The target is cystatin-B, a cysteine protease inhibitor, from eel (Anguilla): MGHIVGYHCPFTCDPKHCAVSKFSLIIMPLCGGTGAPQDATPEVQKICDEIKSQSEEDAGKKFDDFKAKSFASQVVAGTNYFIKVHVGGDDYVHLCVHRPLPCANQPLKLLRQETGKLHHEPIGYF

The starting design is a 65-residue minibinder with two helices: QPFSEEDIEEDIRQLRELFKNLRQLIERARRALENRDIEILIMTIQNIRSTIEDIREVIEMLRSA

The site of interest on the target takes in a helical stretch from Ser24 to Cys31, the glycines that follow it, the segments Val75 to Gly78 and Leu101 to Ala104, and a few residues near the chain ends. All structures and outcomes here are computed rather than measured, so read every effect on binding as a prediction.

## Step 1: Positions 3, 14, 46 and 54

The binder mutations Phe3Tyr/Gln14Thr/Gln46Met/Asp54Asn are predicted to impair binding relative to the starting design, which serves as the running best. They add a hydroxyl in the N-terminal loop, shorten a side chain on helix 1 and make helix 2 less polar. Neither design can be placed reliably on the target, so no contact explains the result.

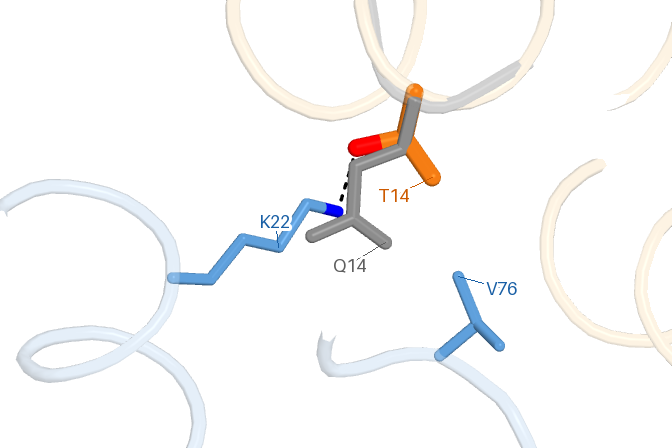
Gln14Thr near target Lys22 and Val76, with the old binder laid onto the new pose, the old side chain gray, the new one orange and target residues blue. In every panel, a dashed line is a polar contact in that particular model; some don't hold up in repeat predictions, and the text doesn't count them.

## Step 2: Positions 14 and 61

With Gln14Thr/Met61Tyr, the modelled interface deteriorates. The threonine on helix 1 is now paired with an aromatic ring near the end of helix 2, but the binder still finds no definite position on the target.

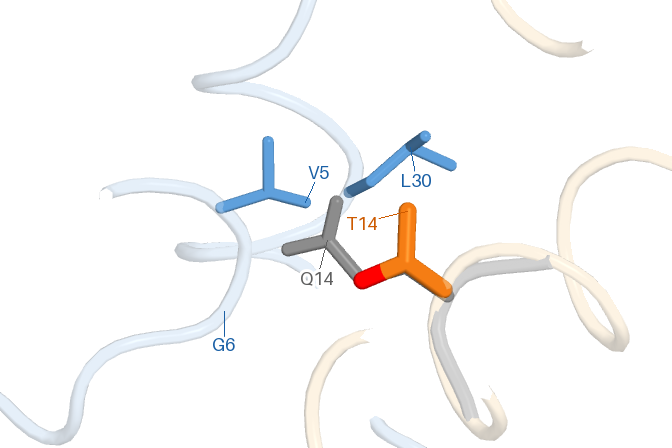
Gln14Thr near target Val5, Gly6 and Leu30, with the old binder laid onto the new pose.

## Step 3: Positions 3, 9, 14 and 32

Phe3Tyr/Glu9Met/Gln14Thr/Ala32Tyr is expected to impair binding. Helix 1 loses a negative charge at position 9 and gains bulk at position 32. The placement stays uncertain, leaving the cause open.

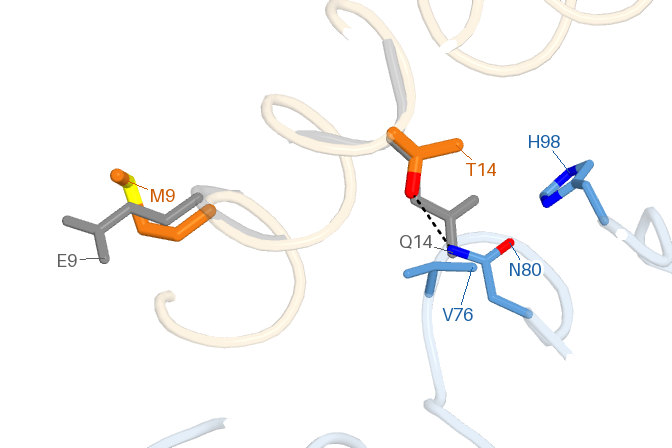
Gln14Thr and Glu9Met with target Val76, Asn80 and His98, the old binder superimposed on the new pose.

## Step 4: Positions 14 and 17

The modelled interface deteriorates with Gln14Ile/Glu17Val. Two polar side chains about a turn apart on helix 1 become branched hydrocarbons. Such a patch needs a complementary surface to bury itself against, and no dependable pairing emerges.

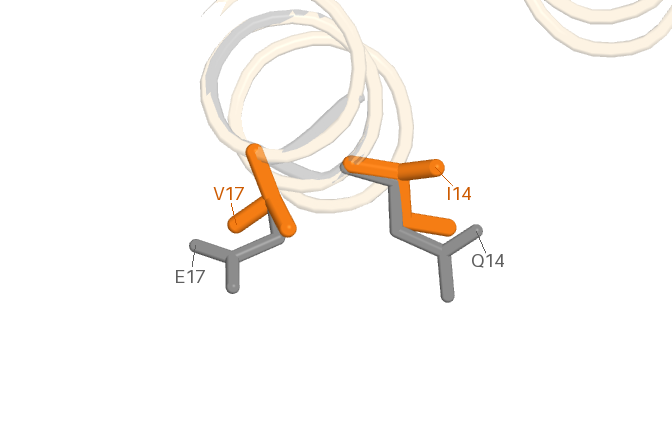
Gln14Ile and Glu17Val, with the old binder laid onto the new pose and no target residue near enough to draw.

## Step 5: Positions 3, 7, 17 and 49

Phe3Ile/Asp7Lys/Glu17Thr/Arg49Ile impairs predicted binding. It removes the loop's aromatic ring, reverses a charge on helix 1 and neutralizes another on each helix. There is still no trustworthy pose from which to infer a reason.

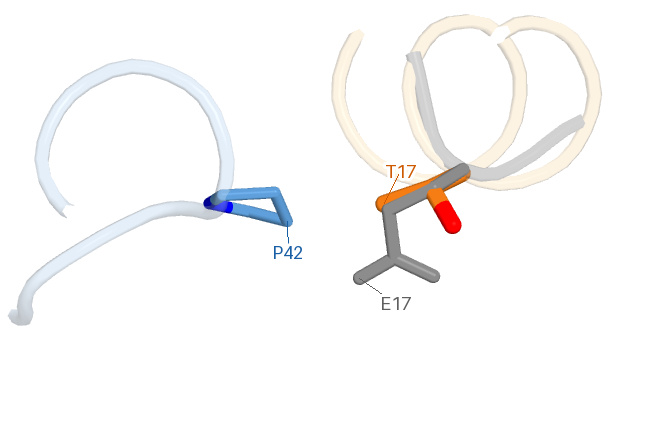
Glu17Thr near target Pro42, with the old binder superimposed on the new pose.

## Step 6: Positions 3, 25 and 54

Introducing Phe3Trp/Leu25Met/Asp54His makes the modelled interface deteriorate. A larger ring in the loop, a more flexible side chain on helix 1 and an imidazole on helix 2 leave the binder's position unresolved.

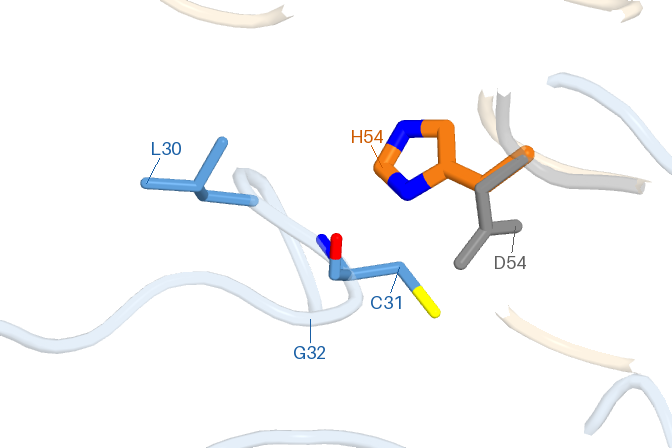
Asp54His near target Leu30, Cys31 and Gly32, with the old binder laid onto the new pose.

## Step 7: Positions 11, 18 and 54

Asp11Glu/Leu18Gln/Asp54Tyr is predicted to impair binding. On helix 1, position 11 stays acidic and position 18 turns polar, while helix 2 trades an acid for a ring. Contacts are again too uncertain to interpret.

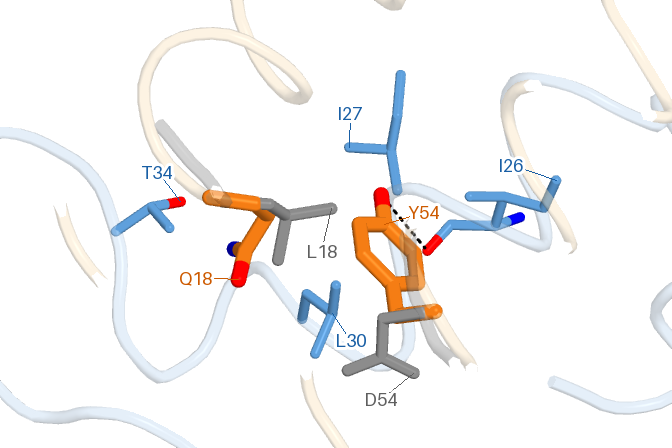
Asp54Tyr and Leu18Gln with target Ile26, Ile27, Leu30 and Thr34, the old binder overlaid on the new pose.

## Step 8: Positions 18 and 57

After Leu18Met/Glu57Val, the modelled interface deteriorates. Position 18 remains hydrophobic and helix 2 loses a charge, but no clear binding mode appears. The starting design remains the running best.

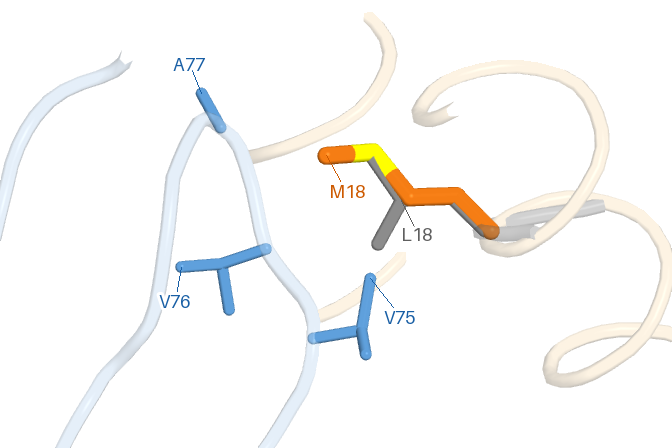
Leu18Met near target Val75, Val76 and Ala77, with the old binder laid onto the new pose.

## Step 9: Positions 3, 11 and 61

With Phe3Tyr/Asp11Met/Met61Tyr, the modelled interface improves. The binder now takes a defined pose, with all three new side chains gathered on one target segment. In the loop, Tyr3 rests on target Cys103. Met11 on helix 1 meets target Leu101 and Cys103, and Tyr61 on helix 2 covers target Leu101, Cys103 and Ala104.

This patch is nonpolar, so methionine plausibly suits it better than aspartate, whose charge is costly to bury. Each tyrosine has appeared in earlier, unsuccessful combinations, but never with the other, so Met11 cannot take sole credit. All three mutations are carried forward in the new running best.

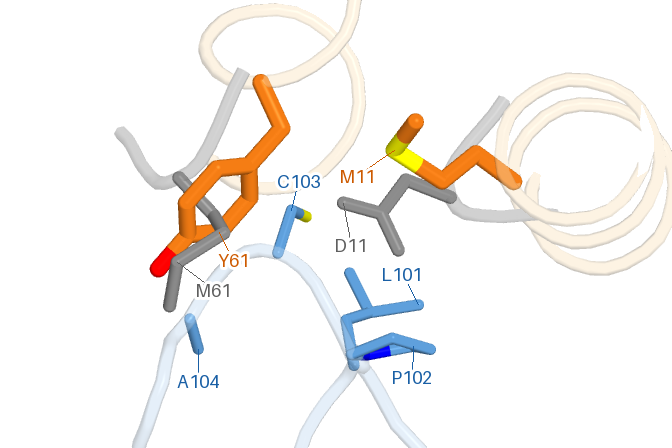
Met61Tyr and Asp11Met with target Leu101, Pro102, Cys103 and Ala104.

## Step 10: Positions 17, 28, 47 and 50

Glu17Tyr/Arg28Gln/Asn47Phe/Ser50Leu is predicted to impair binding severely. In the running best, binder Glu17 lies against target Val75, and binder Arg28 against target Ile27 and Leu30. On helix 2, Asn47 and Ser50 only graze target Ile27 and Lys16, respectively. The variant loses its defined pose. Three bulkier side chains may crowd the interface, though the cause is not isolated.

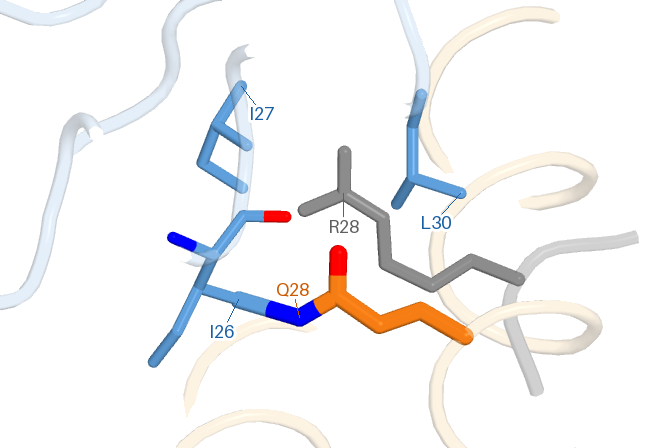
Arg28Gln with target Ile26, Ile27 and Leu30.

## Step 11: Positions 11, 43 and 47

The modelled interface deteriorates sharply with Met11Lys/Met43Trp/Asn47Thr. Beforehand, binder Met11 sits on target Leu101 and Cys103, Met43 on target Ile26, and Asn47 at the edge of target Ile27. Afterwards, no placement is reliable. Lysine brings a charge back to a position facing nonpolar surface, a likely penalty, but the bulk of tryptophan or the branching of threonine could also matter.

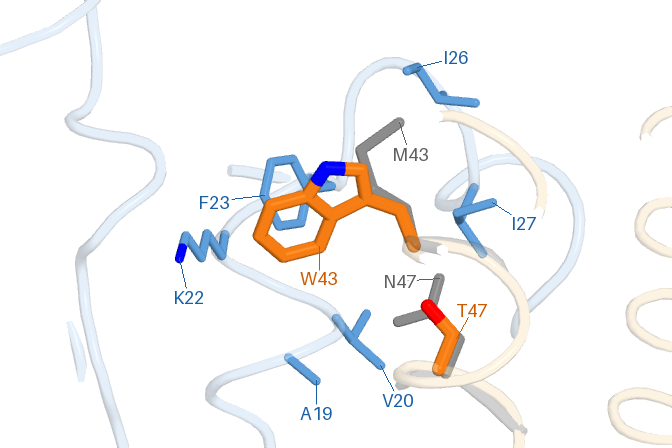
Met43Trp and Asn47Thr near target Lys22, Phe23, Ile26 and Ile27, with the variant laid onto the earlier pose.

## Step 12: Positions 24 and 43

Gln24Asn/Met43Ile leaves predicted binding about the same. Shortening binder residue 24 removes a faint contact with target Leu30. The pose shifts, and binder residue 43 moves from target Ile26 to Phe23 and Ile27. One hydrophobic contact seems to substitute for another, and the mutations are not kept.

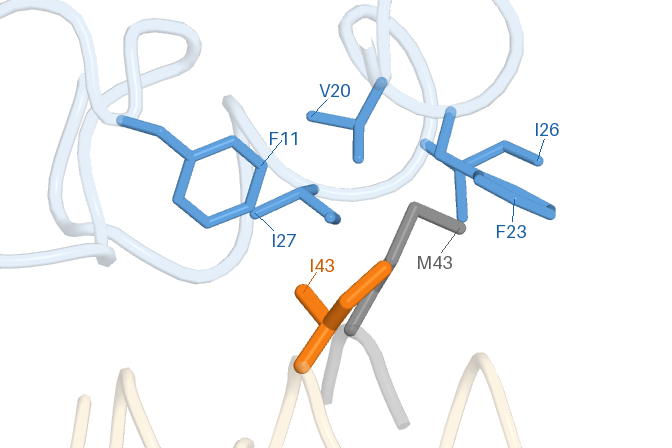
Met43Ile with target Phe11, Val20, Phe23, Ile26 and Ile27.

## Step 13: Positions 18 and 57 revisited

Leu18Glu/Glu57Arg greatly impairs predicted binding. In the running best, binder Leu18 nestles against target Val75 and Val76, while binder Glu57 touches target Ala77. The variant no longer settles on the target. A carboxylate facing two valines would shed water without gaining a polar partner, which may explain the loss, although the long arginine could contribute.

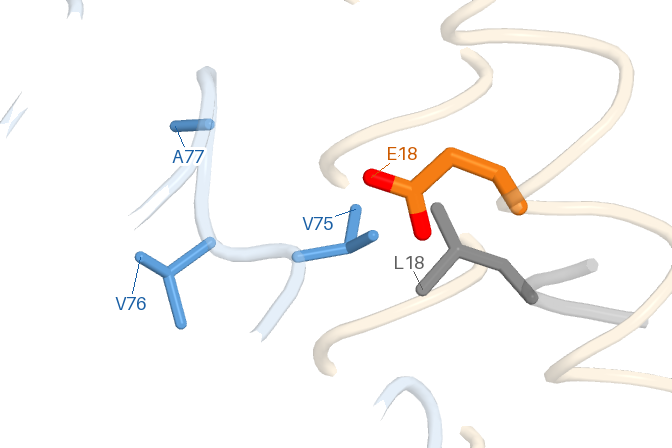
Leu18Glu with target Val75, Val76 and Ala77.

## Step 14: Positions 3, 18, 54 and 57

With Tyr3Met/Leu18Val/Asp54Met/Glu57Leu, the modelled interface deteriorates markedly. Every replaced binder residue has a target partner: Tyr3 meets Cys103, Leu18 meets Val75 and Val76, Asp54 meets Val76, and Glu57 meets Ala77. The pose becomes uncertain even though all the replacements are hydrophobic. Shape and reach probably matter too, since valine is shorter than leucine and methionine lacks tyrosine's flat face.

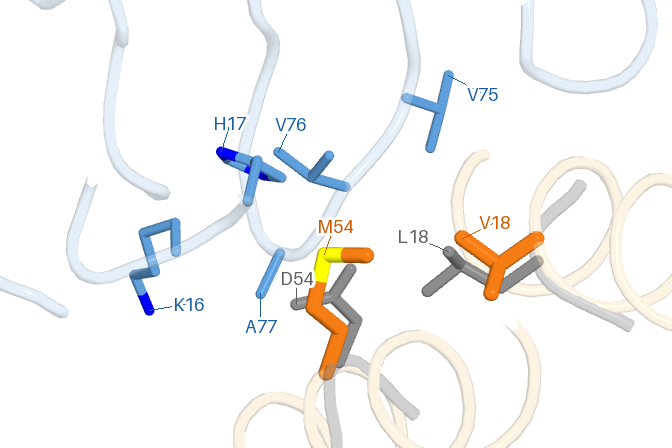
Asp54Met and Leu18Val near target Lys16, His17 and Val75 to Ala77, with the variant laid onto the earlier pose.

## Step 15: Positions 9 and 14

Glu9Ala/Gln14Thr is predicted to improve binding. Binder Gln14 lies on target Val75 and Gly78 and hydrogen-bonds to the Gly78 backbone, whereas Thr14 merely brushes target Val75, Val76, Gly78 and Leu101. Binder position 9 has no lasting target contact in either form. As the pose shifts, binder Glu10 gains target Leu101 and Pro102, and binder Met11 lets go of Leu101.

The smaller threonine may allow a better overall fit at the price of a hydrogen bond, and alanine may stabilize helix 1. Gln14Thr also appears in steps 1 to 3, so any benefit seems to depend on context. Both mutations join the running best.

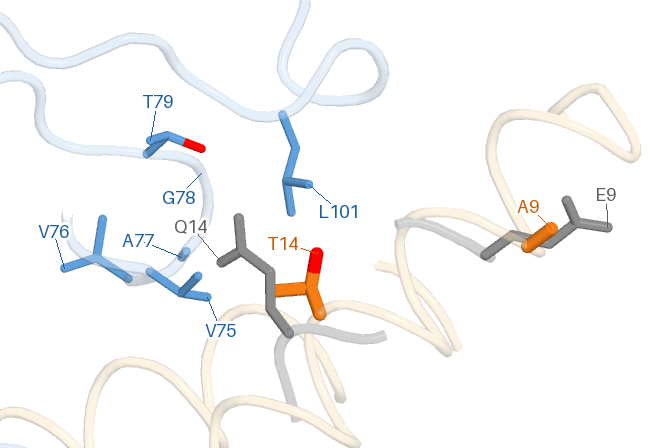
Gln14Thr and Glu9Ala with target Val75 to Thr79 and Leu101.

## Step 16: Positions 25, 28, 50 and 64

The modelled interface improves greatly with Leu25Met/Arg28Leu/Ser50Asp/Ser64Gln. The pose shifts again, and binder residue 25 moves from target Leu30 and Cys31 to Pro29 and Gly32. Where binder Arg28 touches target Leu30 and hydrogen-bonds to the Pro29 backbone, Leu28 presses against both residues. On helix 2, position 50 gains a contact with target His3, while position 64 still has no steady partner.

Elsewhere, binder Asn21 and Gln24 reach target Met28, and binder Met43 reaches target Leu30. Broader packing along this hydrophobic stretch is a reasonable explanation, though no single mutation can be credited. All four are carried forward.

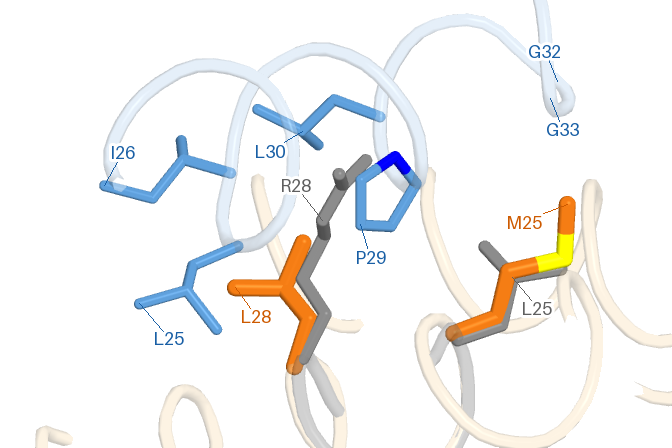
Arg28Leu and Leu25Met near target Ile26, Pro29, Leu30 and Gly32, with the old binder laid onto the new pose.

## Step 17: Positions 47, 51 and 54

Asn47Gln/Thr51Asn/Asp54Asn, all on helix 2, improves predicted binding. Binder Asn47 hydrogen-bonds to the backbone of target Pro29 and Leu30 and touches Gly32. The longer Gln47 bonds to the backbone of target Leu30 and Gly32 and also leans on Leu30. Binder residue 54 stays on target Val76, now without a charge, and position 51 makes no persistent contact before or after.

Binder Leu28 adds target Ile26, while binder Asn21 and Asp50 lose target Met28 and His3, respectively. Glutamine's reach and a neutral neighbor for the valine may outweigh those losses. This variant becomes the running best.

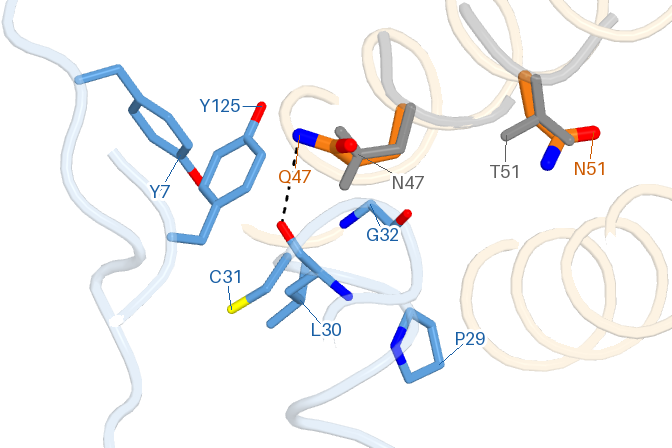
Asn47Gln and Thr51Asn with target Tyr7, Pro29 to Gly32 and Tyr125.

## Step 18: Positions 11, 14 and 17

Met11Tyr/Thr14Ile/Glu17Leu makes the modelled interface deteriorate steeply. In the running best, binder Met11 contacts target Cys103, Thr14 skims the target around Val75 and Leu101, and Glu17 rests on target Val75. The variant has no dependable pose. Extra bulk and branching along helix 1 may spoil the fit, or the lost polar groups may matter. The mutations are discarded.

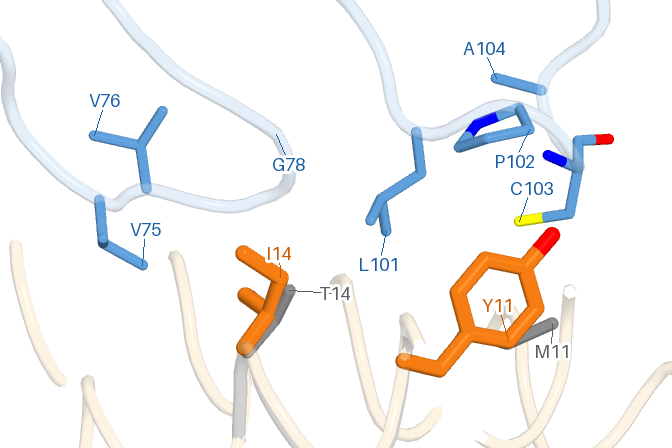
Met11Tyr and Thr14Ile near target Val75, Val76, Gly78 and Leu101 to Ala104, with the variant laid onto the earlier pose.

## What the predictions favor

The best design overall comes from step 17: QPYSEEDIAEMIRTLRELFKNLRQMIELARRALENRDIEILIMTIQQIRDNIENIREVIEYLRQA

Its interface is modelled with confidence, and it is predicted to bind far better than the starting design. It combines the mutations of steps 9, 15, 16 and 17.

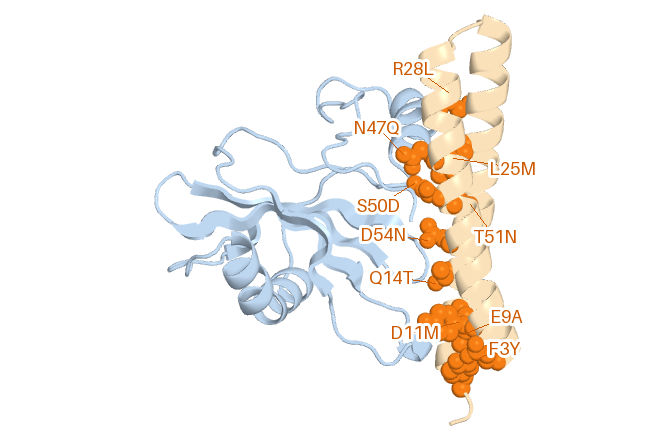
The final complex, with the target pale blue, the binder pale orange and side chains that differ from the start as orange spheres.

The predictions favor a binder that covers three largely nonpolar patches. Because mutations come in groups, preferences at single positions are inferences. Against target Leu101 to Ala104, the favored arrangement is tyrosine rings at binder positions 3 and 61 with a flexible methionine at 11, supported by Glu10. Against target Val75 to Gly78, it is leucine at binder position 18, a small threonine at 14 and a neutral amide at 54, flanked by Glu17, Glu57 and Val58.

Along target Leu25 to Gly32, the predictions favor hydrophobic side chains at binder positions 25, 28 and 43. The hydrogen bonds here go to the target's backbone, from binder Gln47 to Leu30 and Gly32 and from binder Arg31 to Leu25.

They disfavor combinations that put a charge at binder position 11, replace Leu18 or replace Glu17. They also argue against adding hydrophobic bulk indiscriminately: each side chain needs a size and shape suited to the patch it faces.